Mutating a nanobody against a Saganbacteria DUF167 protein

The starting design is a nanobody modelled with all three of its CDR loops against a DUF167 domain-containing protein from Saganbacteria. Nothing here comes from a binding measurement; every structure and outcome is predicted.

Target sequence: MASKSGLKSNNFMTEILVEIRVVLNADHNELKGSRLYLASPEHNNQTNEILIDLMAEHYNVKKNKIKIMKGLNSLQKTIKII

Starting nanobody: QVQLVESGGGLVQAGGSLRLSCAASGSVSNILAMGWYRQAPGKQRELVAAIIMLGEIGYADSVKGRFTLSRDNAKNTVYLQMNSLKPEDTAVYYCNVRKGERYWGQGTQVTVSS

Modelled complex:
Amino acid sequence: MASKSGLKSNNFMTEILVEIRVVLNADHNELKGSRLYLASPEHNNQTNEILIDLMAEHYNVKKNKIKIMKGLNSLQKTIKII
Amino acid sequence: QVQLVESGGGLVQAGGSLRLSCAASGSVSNILAMGWYRQAPGKQRELVAAIIMLGEIGYADSVKGRFTLSRDNAKNTVYLQMNSLKPEDTAVYYCNVRKGERYWGQGTQVTVSS
């Protein structure tokens, strides 16, 4: 976690970091817990847009408040929600 | 809408313990974070402890090692176990939930006598 476990830290609840694992070859696209299930057989440039769209809907935040901090091209991603 | 019910505050001697609880109800699916803030008279409200539901628990340096945040099986209730209490822990403690917007409890008074 890049957030401040010592809570220096007006930001811990306002700049939230989560870890998301992408699981390919699913029956349908679904964000469930810390897993993004995708019907696609591969990670591609649409994967990140689908992730951001689903997270925005799921958590009721605007898309521009969701940033991929690590793992842009990886199945394991660190996401910041502002 | 999320409704928060806090309980567990009170008066305790220095060195004592209290356990606060915050139960969230209403539209409680997809909560992103839950935590506790406190505000002493004349001071700014400060974050004490919080849990990111898909992630980690964080503590203010001033309470680290003395306070423990936990949640029950329902995952919509969090507890703050406060041990080794000091007079400087005296404050109104507020539960906060983040689900898109942030929701606040009414506050519960904690008073630690020397």

Residues are numbered sequentially along each chain, not by an antibody scheme. The binder's CDR1 lies against target Ile16, His58, Tyr59 and Ile81. CDR2 covers target Phe12, Met13, Ile16 and Val18, while CDR3 reaches target Met13, Thr14, Tyr59 and Ile82. Framework residues Tyr37 and Leu47 also touch target Met13. Each trial mutates the reference, meaning the best design so far, and is compared with it.

1. What does Gly100Ala do in CDR3? The modelled interaction gets stronger, and the variant becomes the reference. Gly100 makes a backbone hydrogen bond with target Tyr59, whereas alanine only grazes target Tyr59, Asn60 and Val61. Binder Asn30 also loses a hydrogen bond to target His58. The gain may come from new packing elsewhere, of binder Leu47 on target Phe12 and binder Arg98 on target Ile16.

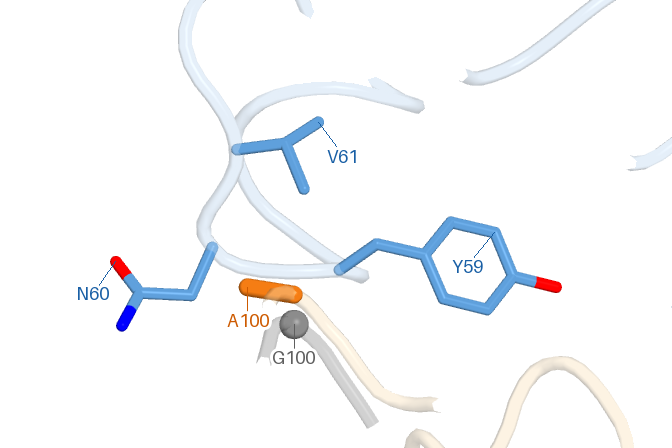
Gly100Ala beside target Tyr59, Asn60 and Val61, with the old side chain gray, the new one orange and target residues blue. Throughout, dashed lines are the polar contacts of just the one model drawn; a bond that most other predictions lack is treated as absent in the text.

2. How does Ile52Ala + Tyr59Ser fare in CDR2? It makes the modelled interaction much weaker, with no reliable pose. In the reference, Ile52 packs against target Phe12 and Ile16, and the binder's Tyr59 shares a backbone hydrogen bond with target Leu7. Shrinking both side chains probably removes nonpolar support, though their effects cannot be separated.

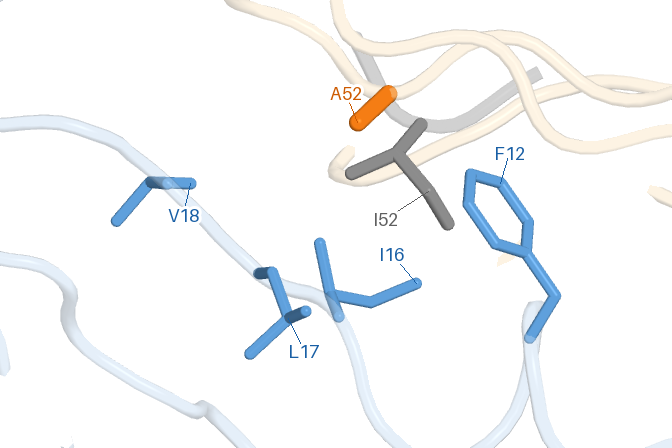
Ile52Ala with target Phe12, Ile16, Leu17 and Val18.

3. What follows from Ala50Tyr + Asn96Trp? The modelled interaction weakens sharply. Both new rings touch target Met13, as the old residues do, but position 50 trades target Phe12 for Leu7. Binder Leu47 and Ile52 lose Phe12 too, and binder Tyr37 loses Met13. Despite some new contacts, the rings seem to crowd a closely fitted patch.

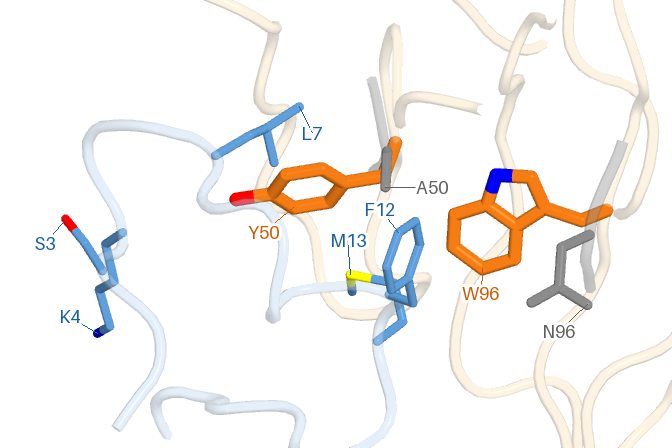
Ala50Tyr + Asn96Trp near target Leu7, Phe12 and Met13.

4. What about Leu32Met + Ala100Gly? The modelled interaction gets weaker. In CDR1, methionine covers the same target Ile16, Tyr59 and Ile81 as leucine. Binder Asn30 regains its hydrogen bond to target His58, but Gly100 does not recover its backbone bond. The contacts leave the decline unexplained, although undoing the first trial's mutation is a plausible cause.

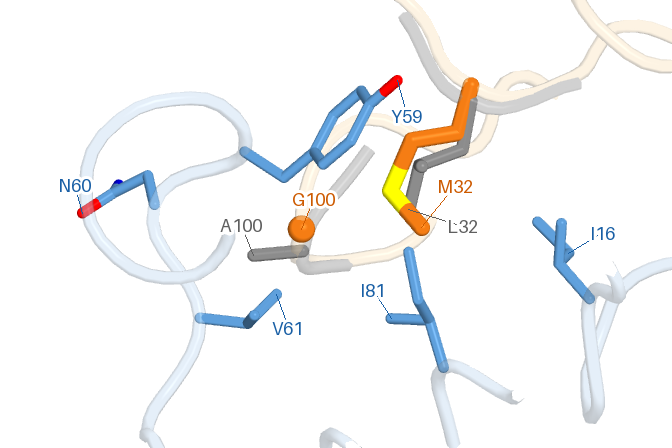
Leu32Met + Ala100Gly with target Ile16, Tyr59, Asn60, Val61 and Ile81.

5. How does Leu54Gln perform in CDR2? The result is a weaker modelled interaction. Leucine rests on target Val18 and Gly33; glutamine keeps Val18 and hydrogen-bonds to the backbone of target Glu19. Binder Met53 and Glu56 gain packing, but binder Leu32 and Arg98 both come off target Ile16, which may outweigh the gains.

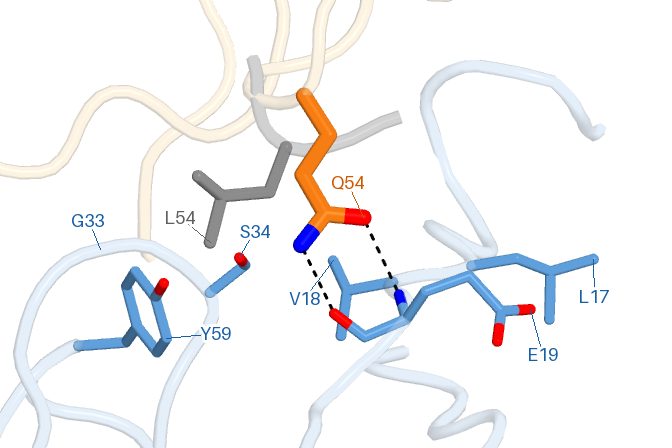
Leu54Gln among target Val18, Glu19 and Gly33.

6. What happens with Leu32Phe + Ala50Val + Gly58Asp? The modelled interaction is far weaker, and the complex cannot be placed with confidence. The mutations add bulk at Leu32, against target Ile16, Tyr59 and Ile81, and at Ala50, against target Phe12 and Met13. They also put a charge where Gly58 skims target Gly6, Leu7 and Phe12. Crowding or a poorly solvated carboxylate could be responsible.

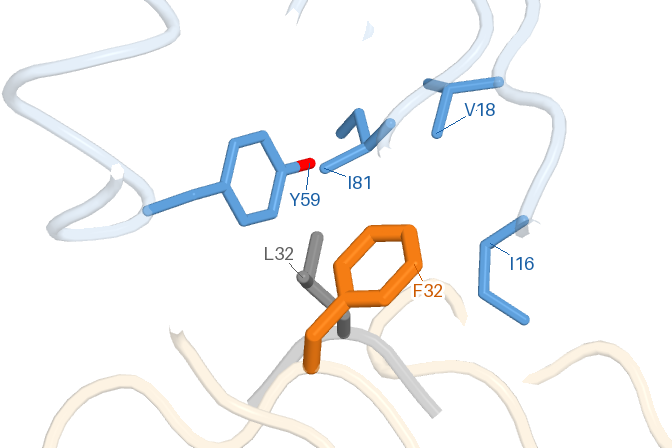
Leu32Phe with target Ile16, Val18, Tyr59 and Ile81.

7. Where does Ile52His + Leu54Gln + Gly58Leu lead? The modelled interaction gets stronger, and all three mutations enter the reference. His52 keeps isoleucine's packing on target Phe12 and Ile16 and adds a hydrogen bond to the Phe12 backbone. Gln54 again bonds to the backbone of target Glu19. Leu58 packs on target Ser9 and Phe12, a surface glycine hardly reaches, while binder Leu47 shifts from target Leu7, Phe12 and Met13 to Ser9. Since Gln54 alone is unfavorable, the gain presumably depends on one or both of its companions.

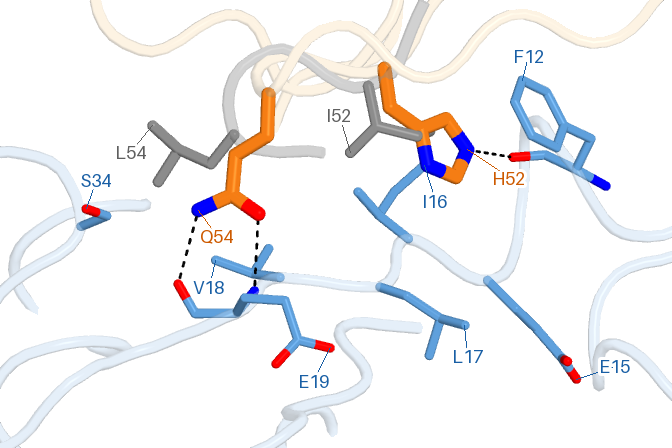
Leu54Gln + Ile52His with target Phe12, Ile16, Val18 and Glu19.

8. What is the effect of Leu32Met + Arg102Gln? The pair strengthens the modelled interaction and is carried forward in the reference. Met32 retains leucine's contacts with target Ile16, Tyr59 and Ile81. In CDR3, Arg102 packs on target Thr14, whereas glutamine only brushes Met13 and Thr14. Binder Glu56 gains packing and hydrogen bonds with target Ser5, which may explain the improvement. Neither mutation can be credited alone, but methionine is evidently acceptable at 32.

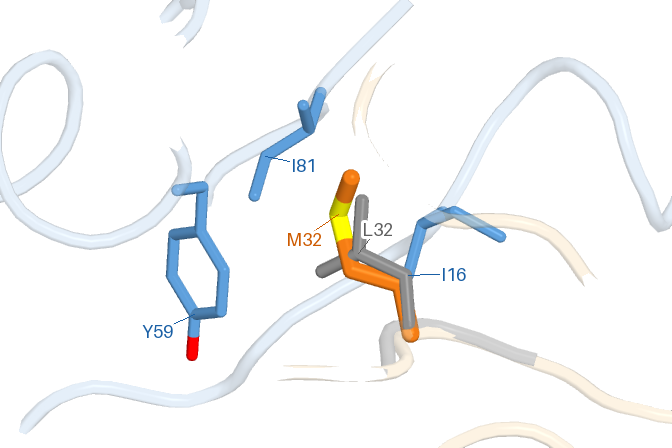
Leu32Met against target Ile16, Tyr59 and Ile81.

9. What comes of Gly35Ser + Ile51Val + Arg98His? The modelled interaction becomes much weaker, leaving no dependable pose. Gly35 and Ile51 have only marginal contact with target Met13 and Phe12, respectively. Arg98, however, hydrogen-bonds to the backbone of target Met13, Thr14 and Ile82 and packs on Ile16. Histidine lacks arginine's reach and array of donors, so it is the likeliest cause, though it is not tested alone.

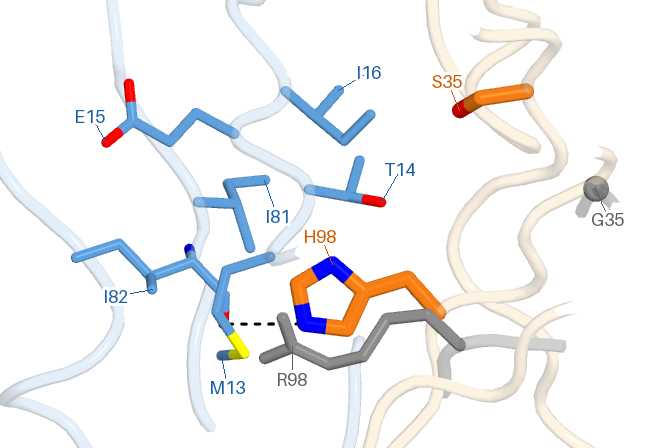
Arg98His + Gly35Ser near target Met13, Thr14, Ile16 and Ile82.

10. What does Ala50Ser change? It weakens the modelled interaction greatly. Alanine's methyl group sits against target Phe12 and Met13, but serine holds no consistent contact, and binder Glu56 loses part of its grip on target Ser5. A hydroxyl is costly to bury without a partner, which suggests that this spot needs a nonpolar group.

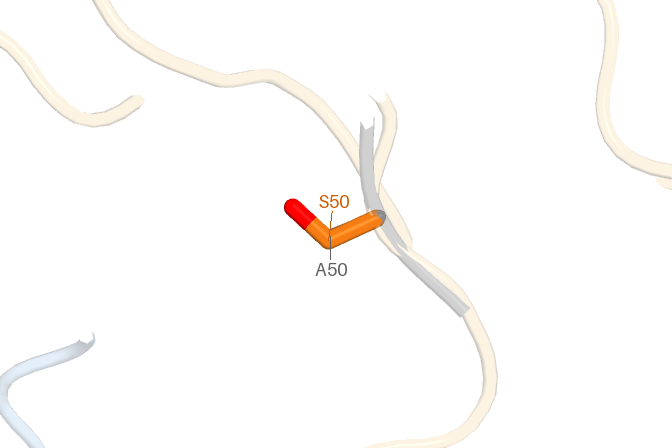
Ala50Ser, with the old binder laid onto the new pose.

11. How does the binder respond to Met32Ser + Glu56Pro + Leu58His? The modelled interaction is much weaker, and no trustworthy pose emerges. Serine is probably too small to replace Met32 against target Ile16, Tyr59 and Ile81. Proline cannot reproduce the hydrogen bonds from Glu56 to target Ser3, Lys4 and Ser5. Histidine brings polarity where Leu58 lies on target Ser3, Lys8, Ser9 and Phe12. Any of these could contribute.

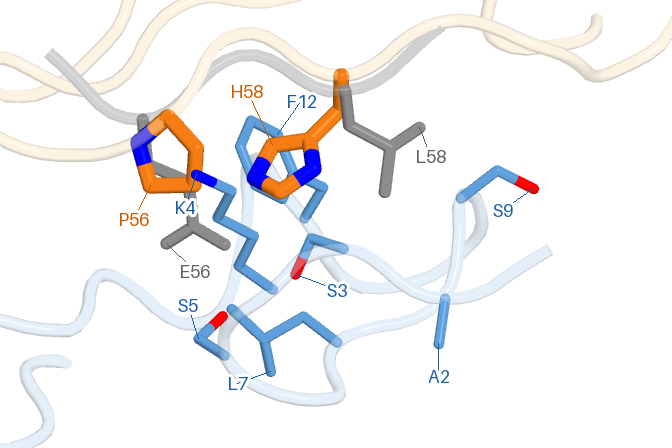
Leu58His + Glu56Pro laid onto the earlier design's pose, near target Ser3, Lys4, Ser5, Ser9 and Phe12.

12. What does Glu56His + Ala100Leu bring? A weaker modelled interaction results. His56 keeps the contact with target Phe12 but loses glutamate's hydrogen bonds to target Ser3, Lys4 and Ser5. Leu100 packs on target Val61, which alanine only grazes, while binder Asn30 comes off target Tyr59 and binder Arg98 off target Ile16. The added packing apparently fails to repay these losses.

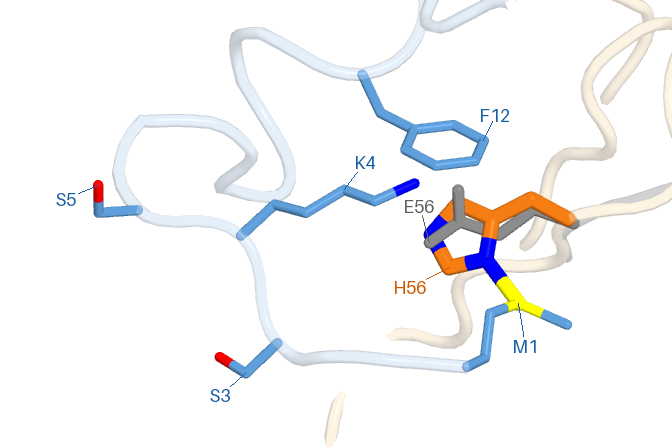
Glu56His with target Ser3, Lys4, Ser5 and Phe12.

13. How does His52Met + Ile57Phe + Arg98Gln turn out? The modelled interaction gets far weaker, with no confidently placed complex. Methionine cannot make the hydrogen bond from His52 to the backbone of target Phe12, and phenylalanine adds bulk where Ile57 just skims that residue. Glutamine is shorter than Arg98 and uncharged, so it is unlikely to bridge target Met13, Thr14 and Ile82. The individual costs remain unknown.

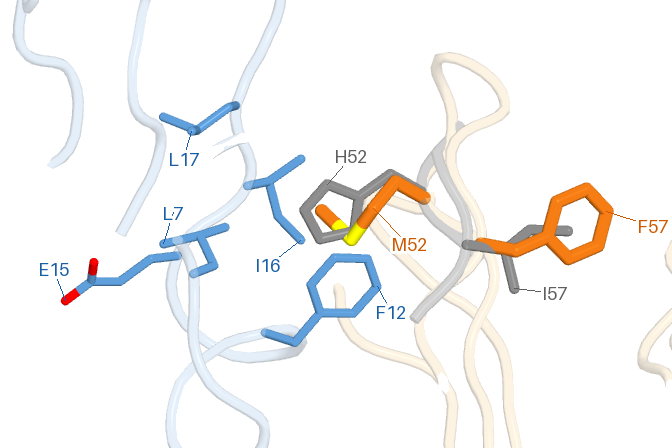
His52Met + Ile57Phe laid onto the earlier design's pose, near target Leu7, Phe12 and Ile16.

14. What results from Ala50Val + Glu56Lys? The modelled interaction drops steeply in strength. Val50 still touches target Phe12 and Met13, but binder His52 loses its bond to the Phe12 backbone and binder Leu58 leaves target Ser9. Lys56 keeps none of glutamate's contacts. Valine may wedge the surfaces apart, while lysine cannot accept hydrogen bonds and may be repelled by target Lys4 and Lys8.

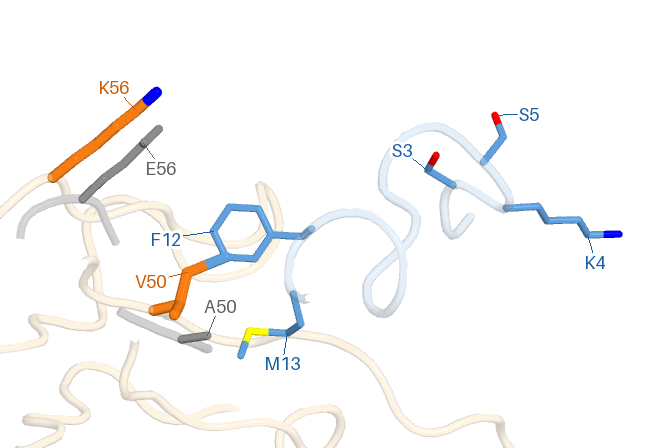
Glu56Lys + Ala50Val with target Ser3, Lys4, Ser5, Phe12 and Met13.

15. What about Leu58Ile + Arg98Lys? Here the modelled interaction weakens. Ile58 keeps target Lys8, Ser9 and Phe12 but loses Ser3, and binder Glu56 loses target Ser5. Lys98 still packs on target Ile16 but makes none of arginine's backbone hydrogen bonds, although binder Gln102 picks one up with target Met13. Positive charge alone seems not to replace the guanidinium group.

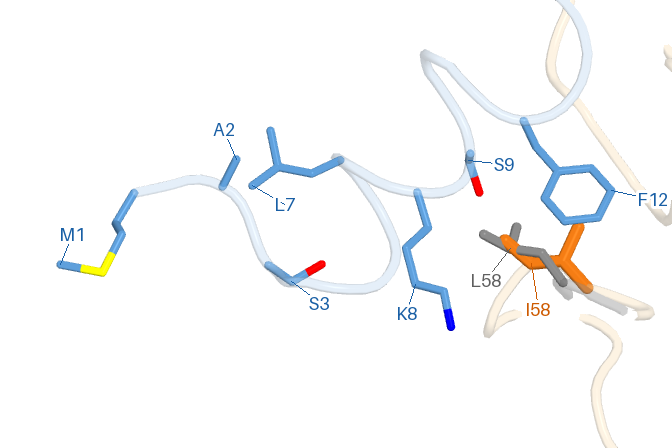
Leu58Ile beside target Ser3, Lys8, Ser9 and Phe12.

16. How does Asn30Pro + His52Arg compare? The modelled interaction stays about the same, so the reference stands. Pro30 still packs on target His58 and Tyr59 but gives up asparagine's hydrogen bonds to His58. Arg52 preserves histidine's contacts and adds a bond to the backbone of target Glu15. Binder Glu56 exchanges target Ser5 for a salt bridge with target Lys8. Gains and losses may cancel.

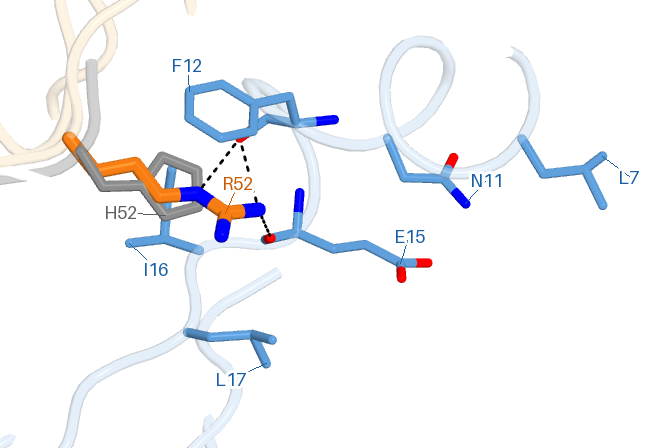
His52Arg with target Phe12, Glu15 and Ile16.

17. What does Asn96Tyr do in CDR3? It makes the modelled interaction weaker. Tyrosine packs on target Met13 just as asparagine does, gaining no new partner, and binder Glu56 loses its bond to the backbone of target Ser5. The contacts explain little, but the ring may be too bulky here, as tryptophan may be in trial 3.

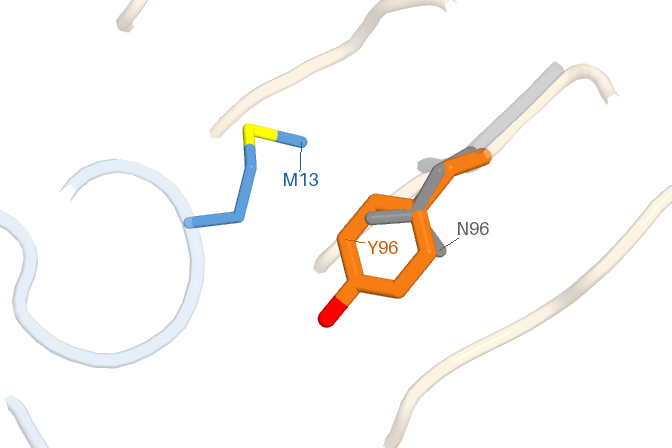
Asn96Tyr next to target Met13.

18. What follows from Ile57Val + Asn96Ser? The modelled interaction is essentially unchanged, and the reference is kept. Val57, like isoleucine, only skims target Phe12. Ser96 makes lighter contact with target Met13 than asparagine does, and binder Glu56 gains packing on target Lys4. Position 96 appears to tolerate shrinking better than growth.

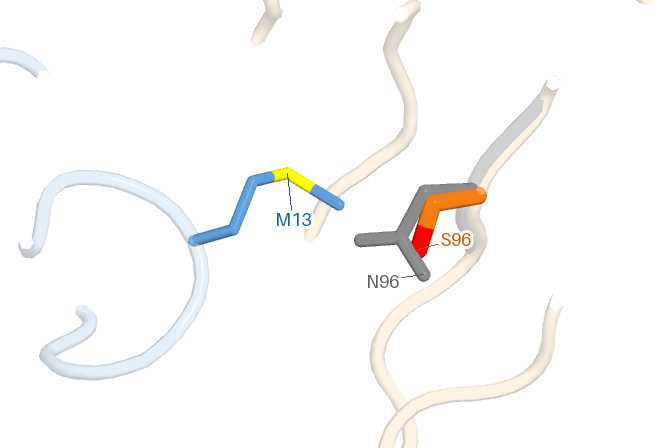
Asn96Ser next to target Met13.

The best design overall is the reference from trial 8, carrying Leu32Met + Ile52His + Leu54Gln + Gly58Leu + Gly100Ala + Arg102Gln. Its modelled interaction is much stronger than that of the start, and its interface is predicted with confidence.

Final nanobody: QVQLVESGGGLVQAGGSLRLSCAASGSVSNIMAMGWYRQAPGKQRELVAAIHMQGEILYADSVKGRFTLSRDNAKNTVYLQMNSLKPEDTAVYYCNVRKAEQYWGQGTQVTVSS

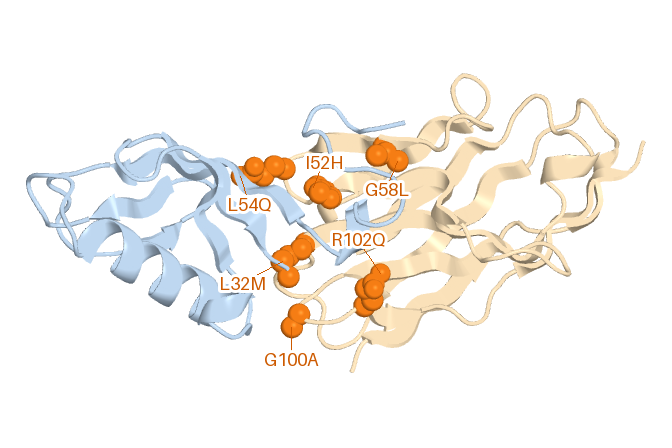
The whole final complex, with the target pale blue, the binder pale orange and side chains that differ from the start as orange spheres.

The predictions favor a close fit around target Phe12, Met13 and Ile16. Binder position 50 does best as small, nonpolar alanine: serine alone is very costly, and valine and tyrosine appear only in much weaker models. Position 96 suits asparagine or serine, and aromatic rings are best avoided there. Position 52 suits a side chain that both packs and donates a hydrogen bond to the target backbone, such as histidine or arginine. Leucine at 58 covers target Phe12 from the adjoining loop, and methionine or leucine at 32 fits against target Ile16, Tyr59 and Ile81.

Among polar contacts, the predictions favor keeping binder Arg98 against the backbone of target Met13, Thr14 and Ile82, and binder Glu56 against the target's N-terminal loop. Every replacement of either accompanies a weaker modelled interaction, though always alongside other mutations. Alanine is preferred to glycine at binder position 100, while Gln54 is supported only together with His52 and Leu58. A new hydrogen bond or a larger side chain does not in itself improve the predicted binding, particularly if it disturbs the packing on target Phe12, Met13 and Ile16.